# Designing a minibinder for a HEPN domain-containing protein from Hyphomicrobiales

Target: MTKPAAIEMPQPLGNFAHELFERAAEYLEAFAILADDARPKRYYASYFLLVHALELFLKSYLAAKGEPKVTIRRLGHELKDIFTLCEKLGIPAAAELKSFTLHMQEMNRDHDFRYPSGYNLNVPRPTECIRTVDALREAIFPIVNSAALIAQLNFAADTHHLKGKKIVWSD

Starting binder: MDEDIKRLARAFVEEVKASGKLVEALANAAKYLQNLVSDEQYAEFERLMREDDFAGLDALIDRLSDPFTYYQKLHIAVLIVMLNQ

Predicted starting complex, target first:
């Protein structure tokens, strides 16, 4: 057993929300780069990143609103279920986000962005995808940012007596 | 970036004030900085803030110049805004 120089603590939920948000933003940026490339043959790869960005933005909102990590993980990749819970928590999303999310869920129903399916995918144009997911990002950013700041301030207070010790997340 | 950090810090402080939690949040922000820097660096920060020595504060931040993450800089800005209320 390695001598633990570190204290294990649960990650603050608002910090997790921030990490999900940052990862989602990375995936949206990657989608935009691939979609703007003159080589459109990356169709499946780019839309896989977009769907994952959408999932992580929505999950970041759930974490920011206080949903436990275990609940968020149990939702898996089910965009419809994830969005339904976001609606219950009052997500400030544009009206078209619901139909967009359900459309992406339907297009990815059989993991069509991951595995060959034999079907032609009917997906929104990249510019529409970027506009829709970026509008979601902008709408939830103040909520996620505030939750992250509060979590970090509370964590600093809770761990002040542990200054100089390494902390790792138990969850 | 610096102007974005200041804007976000002011918005957050206004939110905290509106919730009636400014005193608690100030104490927590002070602990955040104390955790990030040495006791001597924190004492110097406090002195510079009490003396309104903003040139000295800029120099201190420069000397601490391990790259603070965006979020660490935001927290420091939050503390500065709170202390200037």
């Amino acid at each position: 057993m390695t001598k633990p120089a570190a204290i294990e603590m649960p990650q603050p939920l608002g910090n997790f929300a921030h990490e999900l948000f940052e990862r989602a933003a990375e995936y949206l940026e990657a989608f935009a780069i691939l979609a703007d490339d003159a080589r459109p043959k990356r169709y499946y790869a780019s839309y896989f990143l977009l769907v994952h960005a959408l999932e992580l933005f929505l999950k970041s909102y759930l974490a920011a609103k206080g949903e436990p990590k275990v609940t968020i993980r149990r939702l898996g990749h089910e965009l419809k279920d994830i969005f339904t819970l976001c609606e219950k928590l009052g997500i400030p999303a544009a009206a078209e986000l619901k139909s967009f999310t359900l459309h992406m869920q339907e297009m990815n129903r059989d993991h069509d962005f991951r595995y060959p399916s034999g079907y032609n995918l009917n997906v929104p144009r990249p510019t529409e995808c970027i506009r829709t997911v970026d509008a979601l990002r902008e709408a939830i950013f103040p909520i996620v940012n505030s939750a992250a700041l509060i979590a970090q301030l509370n964590f600093a207070a809770d761990t002040h007596h542990l200054k100089g010790k390494k902390i790792v997340w138990s969850d | 970036m610096d102007e974005d950090i200041k804007r976000l810090a002011r918005a957050f402080v206004e939110e905290v004030k509106a919730s009636g939690k400014l005193v608690e949040a100030l104490a927590n922000a002070a602990k955040y900085l104390q955790n990030l820097v040495s006791d001597e660096q924190y004492a110097e920060f406090e002195r510079l803030m009490r003396e309104d020595d903003f040139a000295g504060l800029d120099a201190l931040i420069d000397r601490l110049s391990d790259p603070f993450t965006y979020y660490q800089k935001l927290h420091i800005a939050v503390l500065i805004v709170m202390l200037n209320q």

The structures and effects described here are a model's predictions, and none has been measured.

## Trial 1: Pro67→Asp

Pro67, in a binder loop, had no lasting contact with the target. In a word, the prediction for Pro67→Asp was worse, and by a lot. The model could no longer place the binder reliably. Contacts don't explain this, but proline's rigidity may have held the loop in shape.

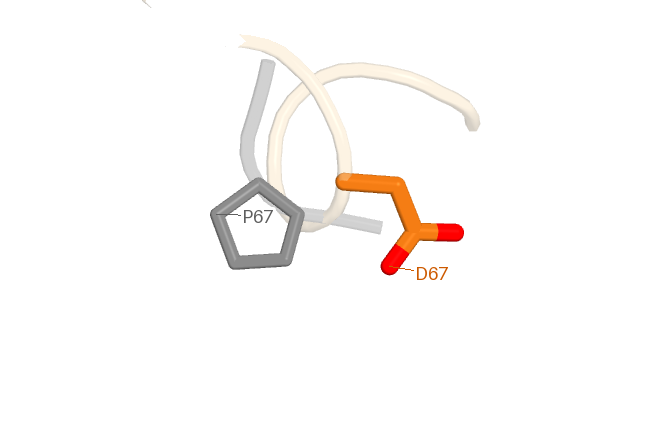
Pro67→Asp overlaid on the earlier pose, with the old side chain gray, the new one orange, and no target residue (otherwise blue) near enough to draw. Dashes in these pictures mark polar contacts in a single prediction; the text follows the consensus of the predictions, so the two can differ.

## Trial 2: Asn28→Asp

Asn28, on the binder's second helix, rested against the target's Leu153 and Ala157 and hydrogen-bonded to Asn154. The Asp28 form was predicted to grip far less tightly, and its placement became uncertain. Aspartate keeps the shape but cannot donate a hydrogen bond, and its charge probably suits those nonpolar neighbors poorly.

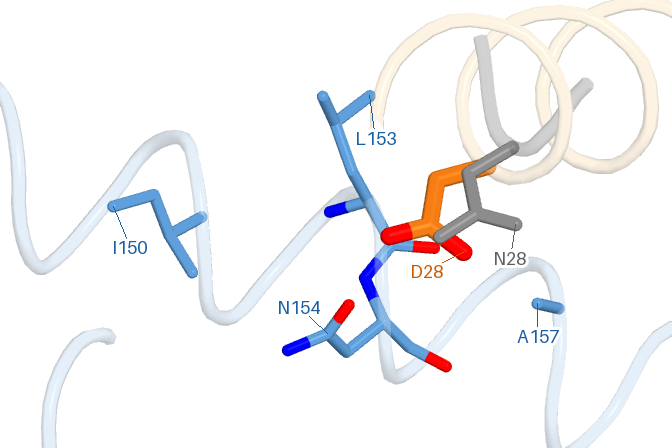
Asn28→Asp overlaid on the earlier pose, near target Leu153, Asn154 and Ala157.

## Trial 3: Lys31→Tyr

One turn along, the binder's Lys31 lay against the target's Ala157 and His160. The computed verdict on tyrosine was strongly detrimental. No dependable pose emerged, perhaps because a stiff ring could not fit where lysine's flexible chain had.

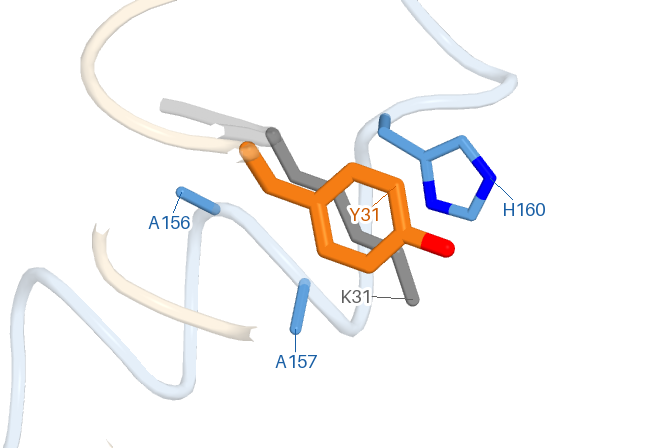
Lys31→Tyr beside target Ala156, Ala157 and His160.

## Trial 4: Glu15→Arg

Glu15, on the binder's first helix, hydrogen-bonded to the target's Ser146. Introducing arginine sharply lowered predicted binding and left the docking unresolved. Glutamate can accept a hydrogen bond from serine, a role the longer, positive arginine presumably could not fill.

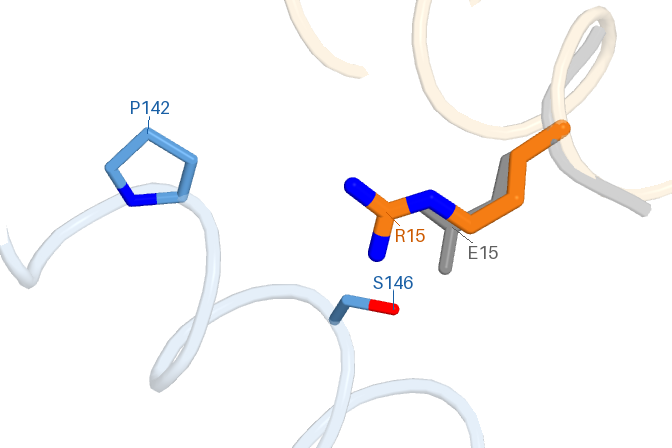
Glu15→Arg overlaid on the earlier pose, near target Pro142 and Ser146.

## Trial 5: Ala25→Gln

Ala25, on the binder's second helix, only grazed the target's Leu153. Engineered into the starting design, glutamine greatly tightened modelled binding, making this the running best. Gln25 lay against Leu153 and hydrogen-bonded to Asn154. Its length probably bridged a gap that alanine had left open.

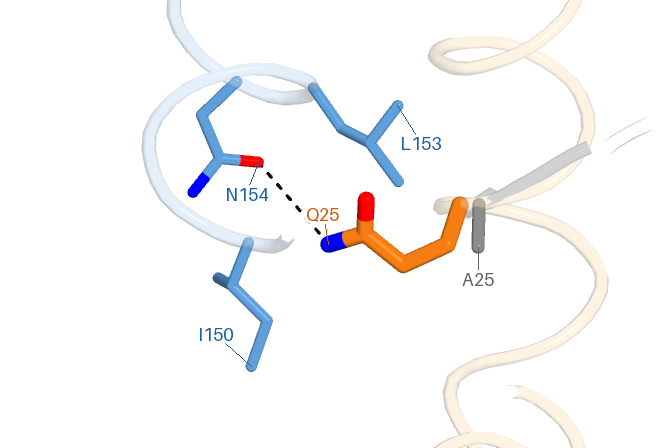
Ala25→Gln beside target Ile150, Leu153 and Asn154.

## Trial 6: Gln34→Glu

The binder's Gln34 touched and hydrogen-bonded to the target's His160, and also made a backbone hydrogen bond with Lys163. In the screen, Gln34→Glu was predicted to weaken binding. Glu34 kept all those contacts, but the binder's Asn35 lost its bond to the backbone of target Ala156. The added charge may have unsettled its neighbor.

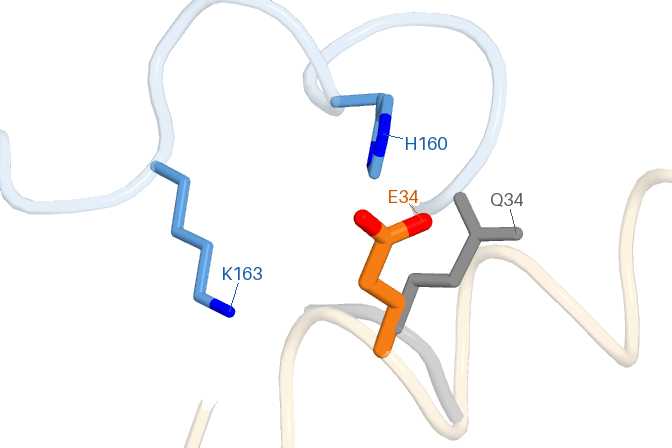
Gln34→Glu beside target His160 and Lys163.

## Trial 7: Tyr32→Val

Tyr32, also on the binder's second helix, leaned on the target's Ala156. One word for the valine prediction would be worse, and heavily so. The model found no convincing arrangement. Valine is short and a poor helix former, and either trait could have mattered.

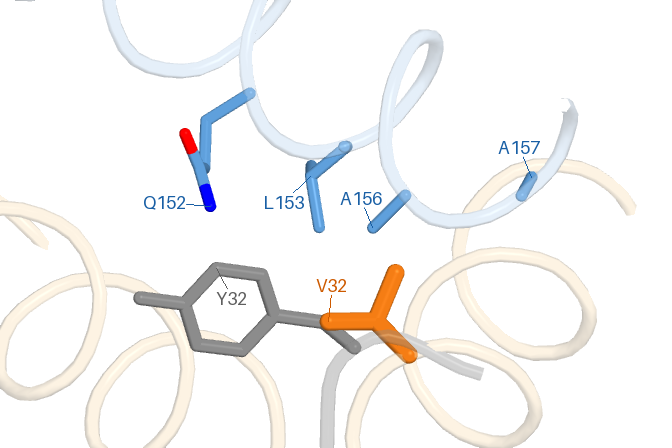
Tyr32→Val beside target Gln152, Leu153, Ala156 and Ala157.

## Trial 8: Asn28→Asp and Asn35→Asp

The binder's Asn28 still met the target's Leu153, Asn154 and Ala157, while its Asn35 touched His160 and hydrogen-bonded to both that residue and the Ala156 backbone. The double-aspartate form was expected to hold on far less tightly. It had no trustworthy pose, but Asp28 alone had done the same earlier, so the effect of Asp35 remained unknown.

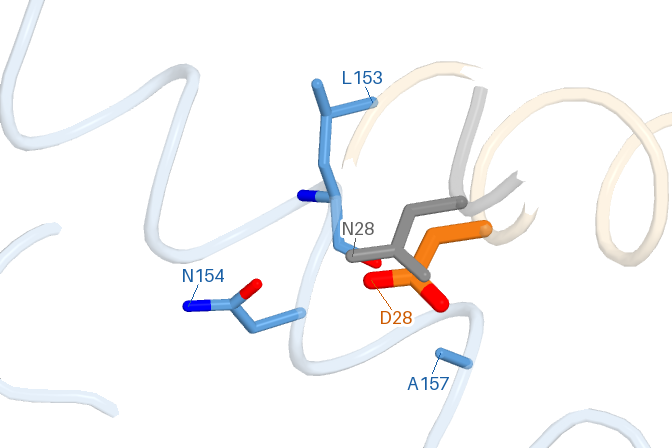
Asn28→Asp overlaid on the earlier pose, near target Leu153, Asn154 and Ala157.

## Trial 9: Tyr32→Phe

This change removed just the hydroxyl from the binder's Tyr32, which sat against target Ala156. The model's verdict was highly detrimental. Phe32 still touched Ala156, so the contacts don't explain the drop. Since both valine and phenylalanine lack the hydroxyl, that group may matter.

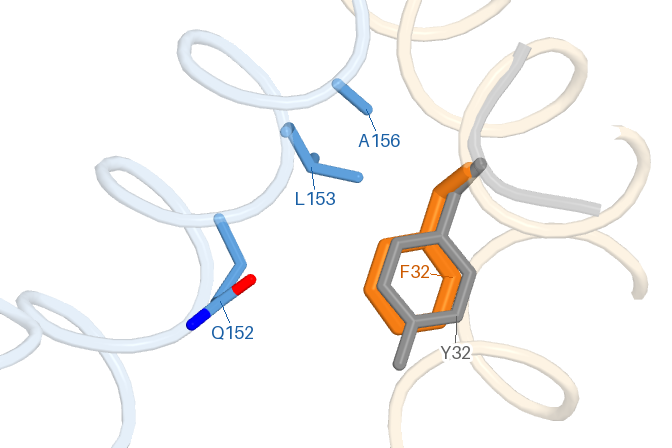
Tyr32→Phe beside target Gln152, Leu153 and Ala156.

## Trial 10: Tyr71→Thr

Tyr71, on the binder's fifth helix, nestled against the target's His18, Ala148 and Leu149 and hydrogen-bonded to the Asn145 backbone. Introducing threonine cut predicted binding steeply. Thr71 made no lasting contact, the binder shifted, and its Gln34 lost the hydrogen bond to target His160. Threonine was probably too short to anchor this helix.

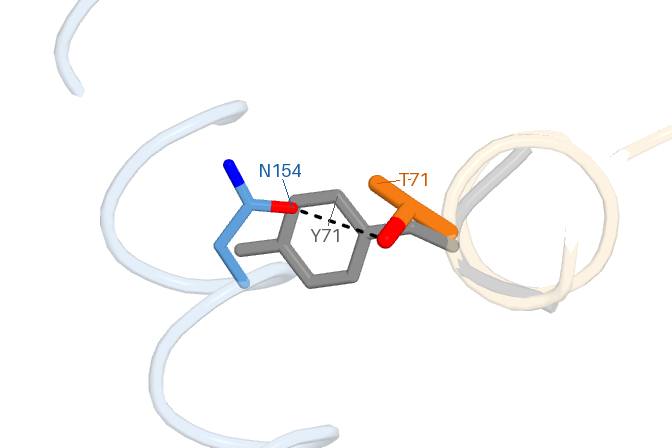
Tyr71→Thr near target Asn154, with the earlier binder overlaid on the variant's pose.

## Trial 11: His75→Asp

One turn further, the binder's His75 pressed against the target's Leu149, Gln152 and Leu153. Built into the running best, aspartate greatly loosened modelled binding, and no clear pose remained. Replacing a ring with a small, charged group between two leucines was probably costly.

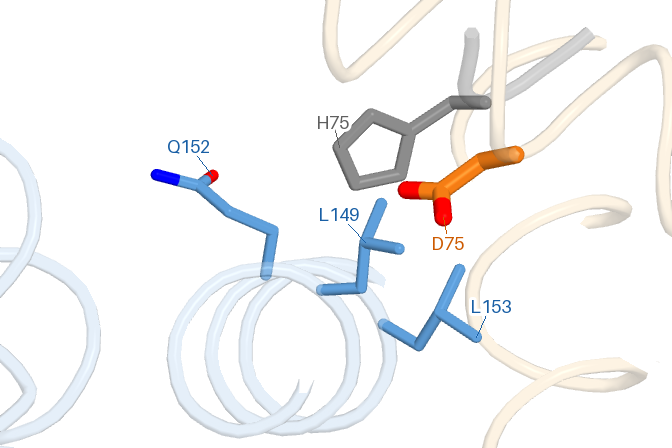
His75→Asp overlaid on the earlier pose, near target Leu149, Gln152 and Leu153.

## Trial 12: Tyr71→Trp

The binder's Tyr71 still covered the target's His18, Ala148 and Leu149 and bonded to the Asn145 backbone. The screen predicted that tryptophan would strengthen binding, and this became the running best. Trp71 gave up the hydrogen bond but kept the packing and added Gln152, suggesting that coverage mattered more. Elsewhere, the binder's Ala29 gained contact with target Leu153 as His75 lost it, and Asn35 stopped packing against target His160.

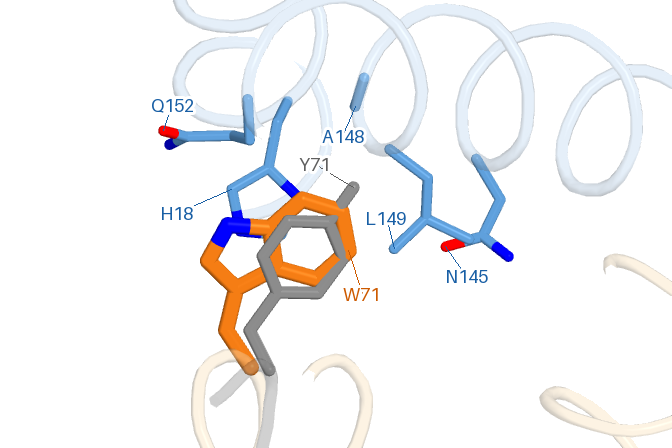
Tyr71→Trp beside target His18, Asn145, Ala148, Leu149 and Gln152.

## Trial 13: Tyr32→Phe alongside Trp71

In the new running best, the binder's Tyr32 touched both Leu153 and Ala156 on the target. In a word, phenylalanine was predicted to be worse. Phe32 kept only Ala156, although the binder's Asn35 and His75 regained their lost packing. Tyrosine's hydroxyl may help position the ring, even without a hydrogen bond to the target.

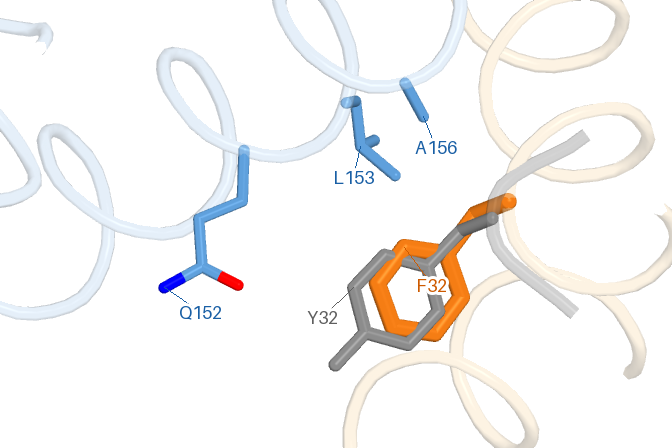
Tyr32→Phe beside target Gln152, Leu153 and Ala156.

## Trial 14: Phe12→Leu and Asn28→Thr

Phe12, on the binder's first helix, covered the target's Ser146, Leu149, Ile150 and Leu153, while the binder's Asn28 touched Leu153 and Ala157 and bonded to Asn154. This form had a far weaker predicted grip, and the model could not settle on a pose. Leucine may have underfilled the nonpolar patch, or threonine may have fallen short of Asn154; the trial could not separate them.

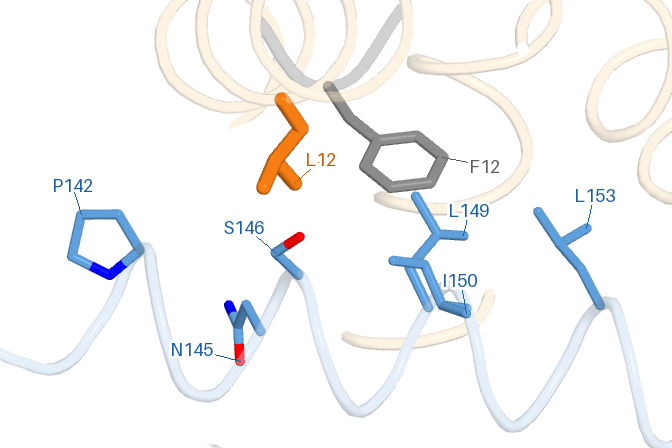
Phe12→Leu beside target Ser146, Leu149, Ile150 and Leu153.

## Trial 15: Asn35→Arg

The binder's Asn35 hydrogen-bonded to the target's His160 and the Ala156 backbone. For arginine, the computed verdict was severely detrimental. Arg35 bonded instead to the side chain and backbone of target Thr159. Meanwhile the binder's Gln34 lost its hold on His160, and Val37 lost its backbone bond to Lys163. The long side chain seems to have disrupted a closely fitted network.

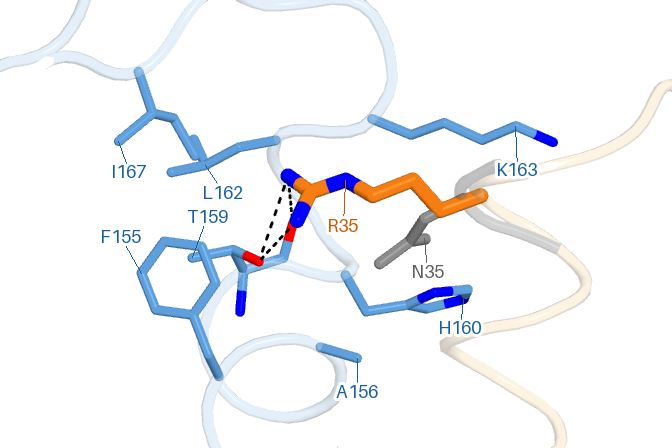
Asn35→Arg beside target Ala156, Thr159, His160 and Lys163.

## Trial 16: Trp71→Met and Leu74→Gln

The binder's Trp71 lay against the target's His18, Ala148, Leu149 and Gln152, and its Leu74 touched Leu149. Introducing both changes raised predicted binding, and the pair joined the running best.

Met71 kept tryptophan's contacts except Ala148, while Gln74 traded Leu149 for a hydrogen bond to Asn145. The binder's His75 bonded to target Gln152 and touched Leu153 again, as Ala29 lost that contact. A flexible nonpolar chain beside a polar amide may suit this mixed surface, but neither change can be credited alone.

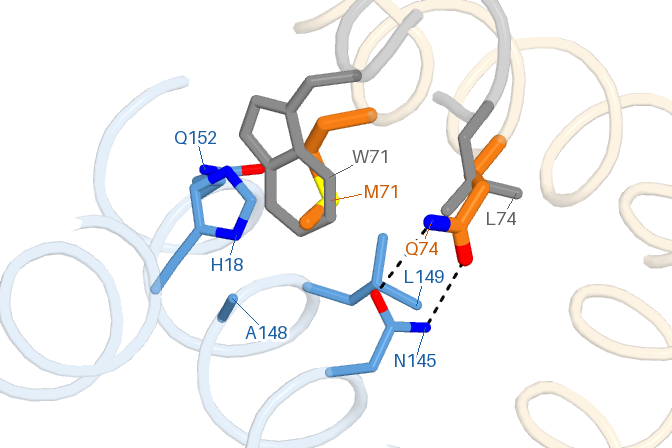
Trp71→Met and Leu74→Gln beside target His18, Asn145, Ala148, Leu149 and Gln152.

## Trial 17: Asp39→Asn

Asp39, on the binder's third helix, formed a salt bridge with the target's Lys163. Placed in the running best, asparagine roughly preserved modelled binding and was not carried forward. Asn39 hydrogen-bonded to the same lysine, so a neutral polar partner appeared sufficient.

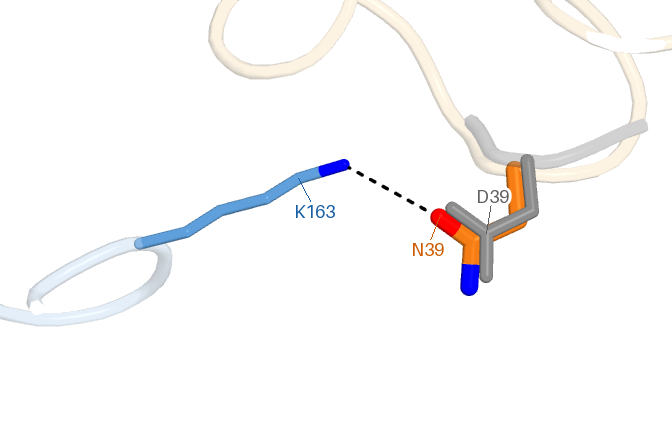
Asp39→Asn beside target Lys163.

## The resulting design

The best design overall came from trial 16 and carried Ala25→Gln, Tyr71→Met and Leu74→Gln. It was predicted to bind far better than the starting design, with a confidently modelled interface.

Final binder: MDEDIKRLARAFVEEVKASGKLVEQLANAAKYLQNLVSDEQYAEFERLMREDDFAGLDALIDRLSDPFTYMQKQHIAVLIVMLNQ

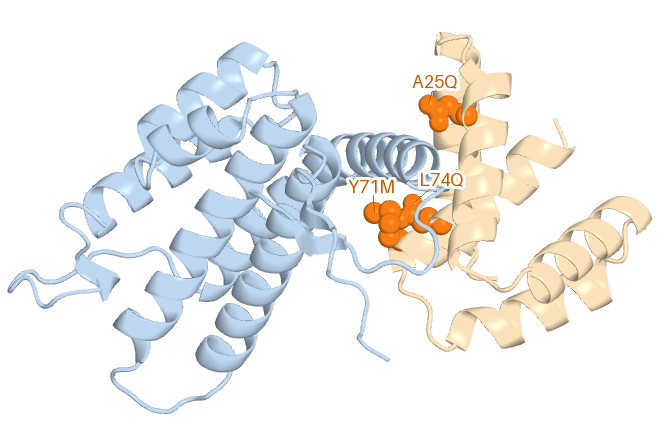
The whole complex, with the target pale blue, the binder pale orange and the changed side chains as orange spheres.

## What this target wants

The predictions favor covering the nonpolar face of the target's helix, around Leu149, Ile150 and Leu153, with binder rings such as Phe12 and His75. Binder position 71 appears to need a side chain long enough to reach target His18 and Leu149: tryptophan served, as did methionine paired with Gln74. At binder position 32, tyrosine outperformed both alternatives.

Around that core, the model favors neutral amides on the binder: Gln25 and Asn28 for target Asn154, Gln34 and Asn35 for His160 and its neighbors, and, less certainly, Gln74 for Asn145. Binder Glu15 suits target Ser146, and either aspartate or asparagine at 39 can meet Lys163.

The predictions argue against acidic residues at binder positions 28, 34 and 75, arginine at 15 or 35, tyrosine at 31, and short side chains at 32 or 71. They also favor keeping Pro67, even though it made no lasting contact with the target.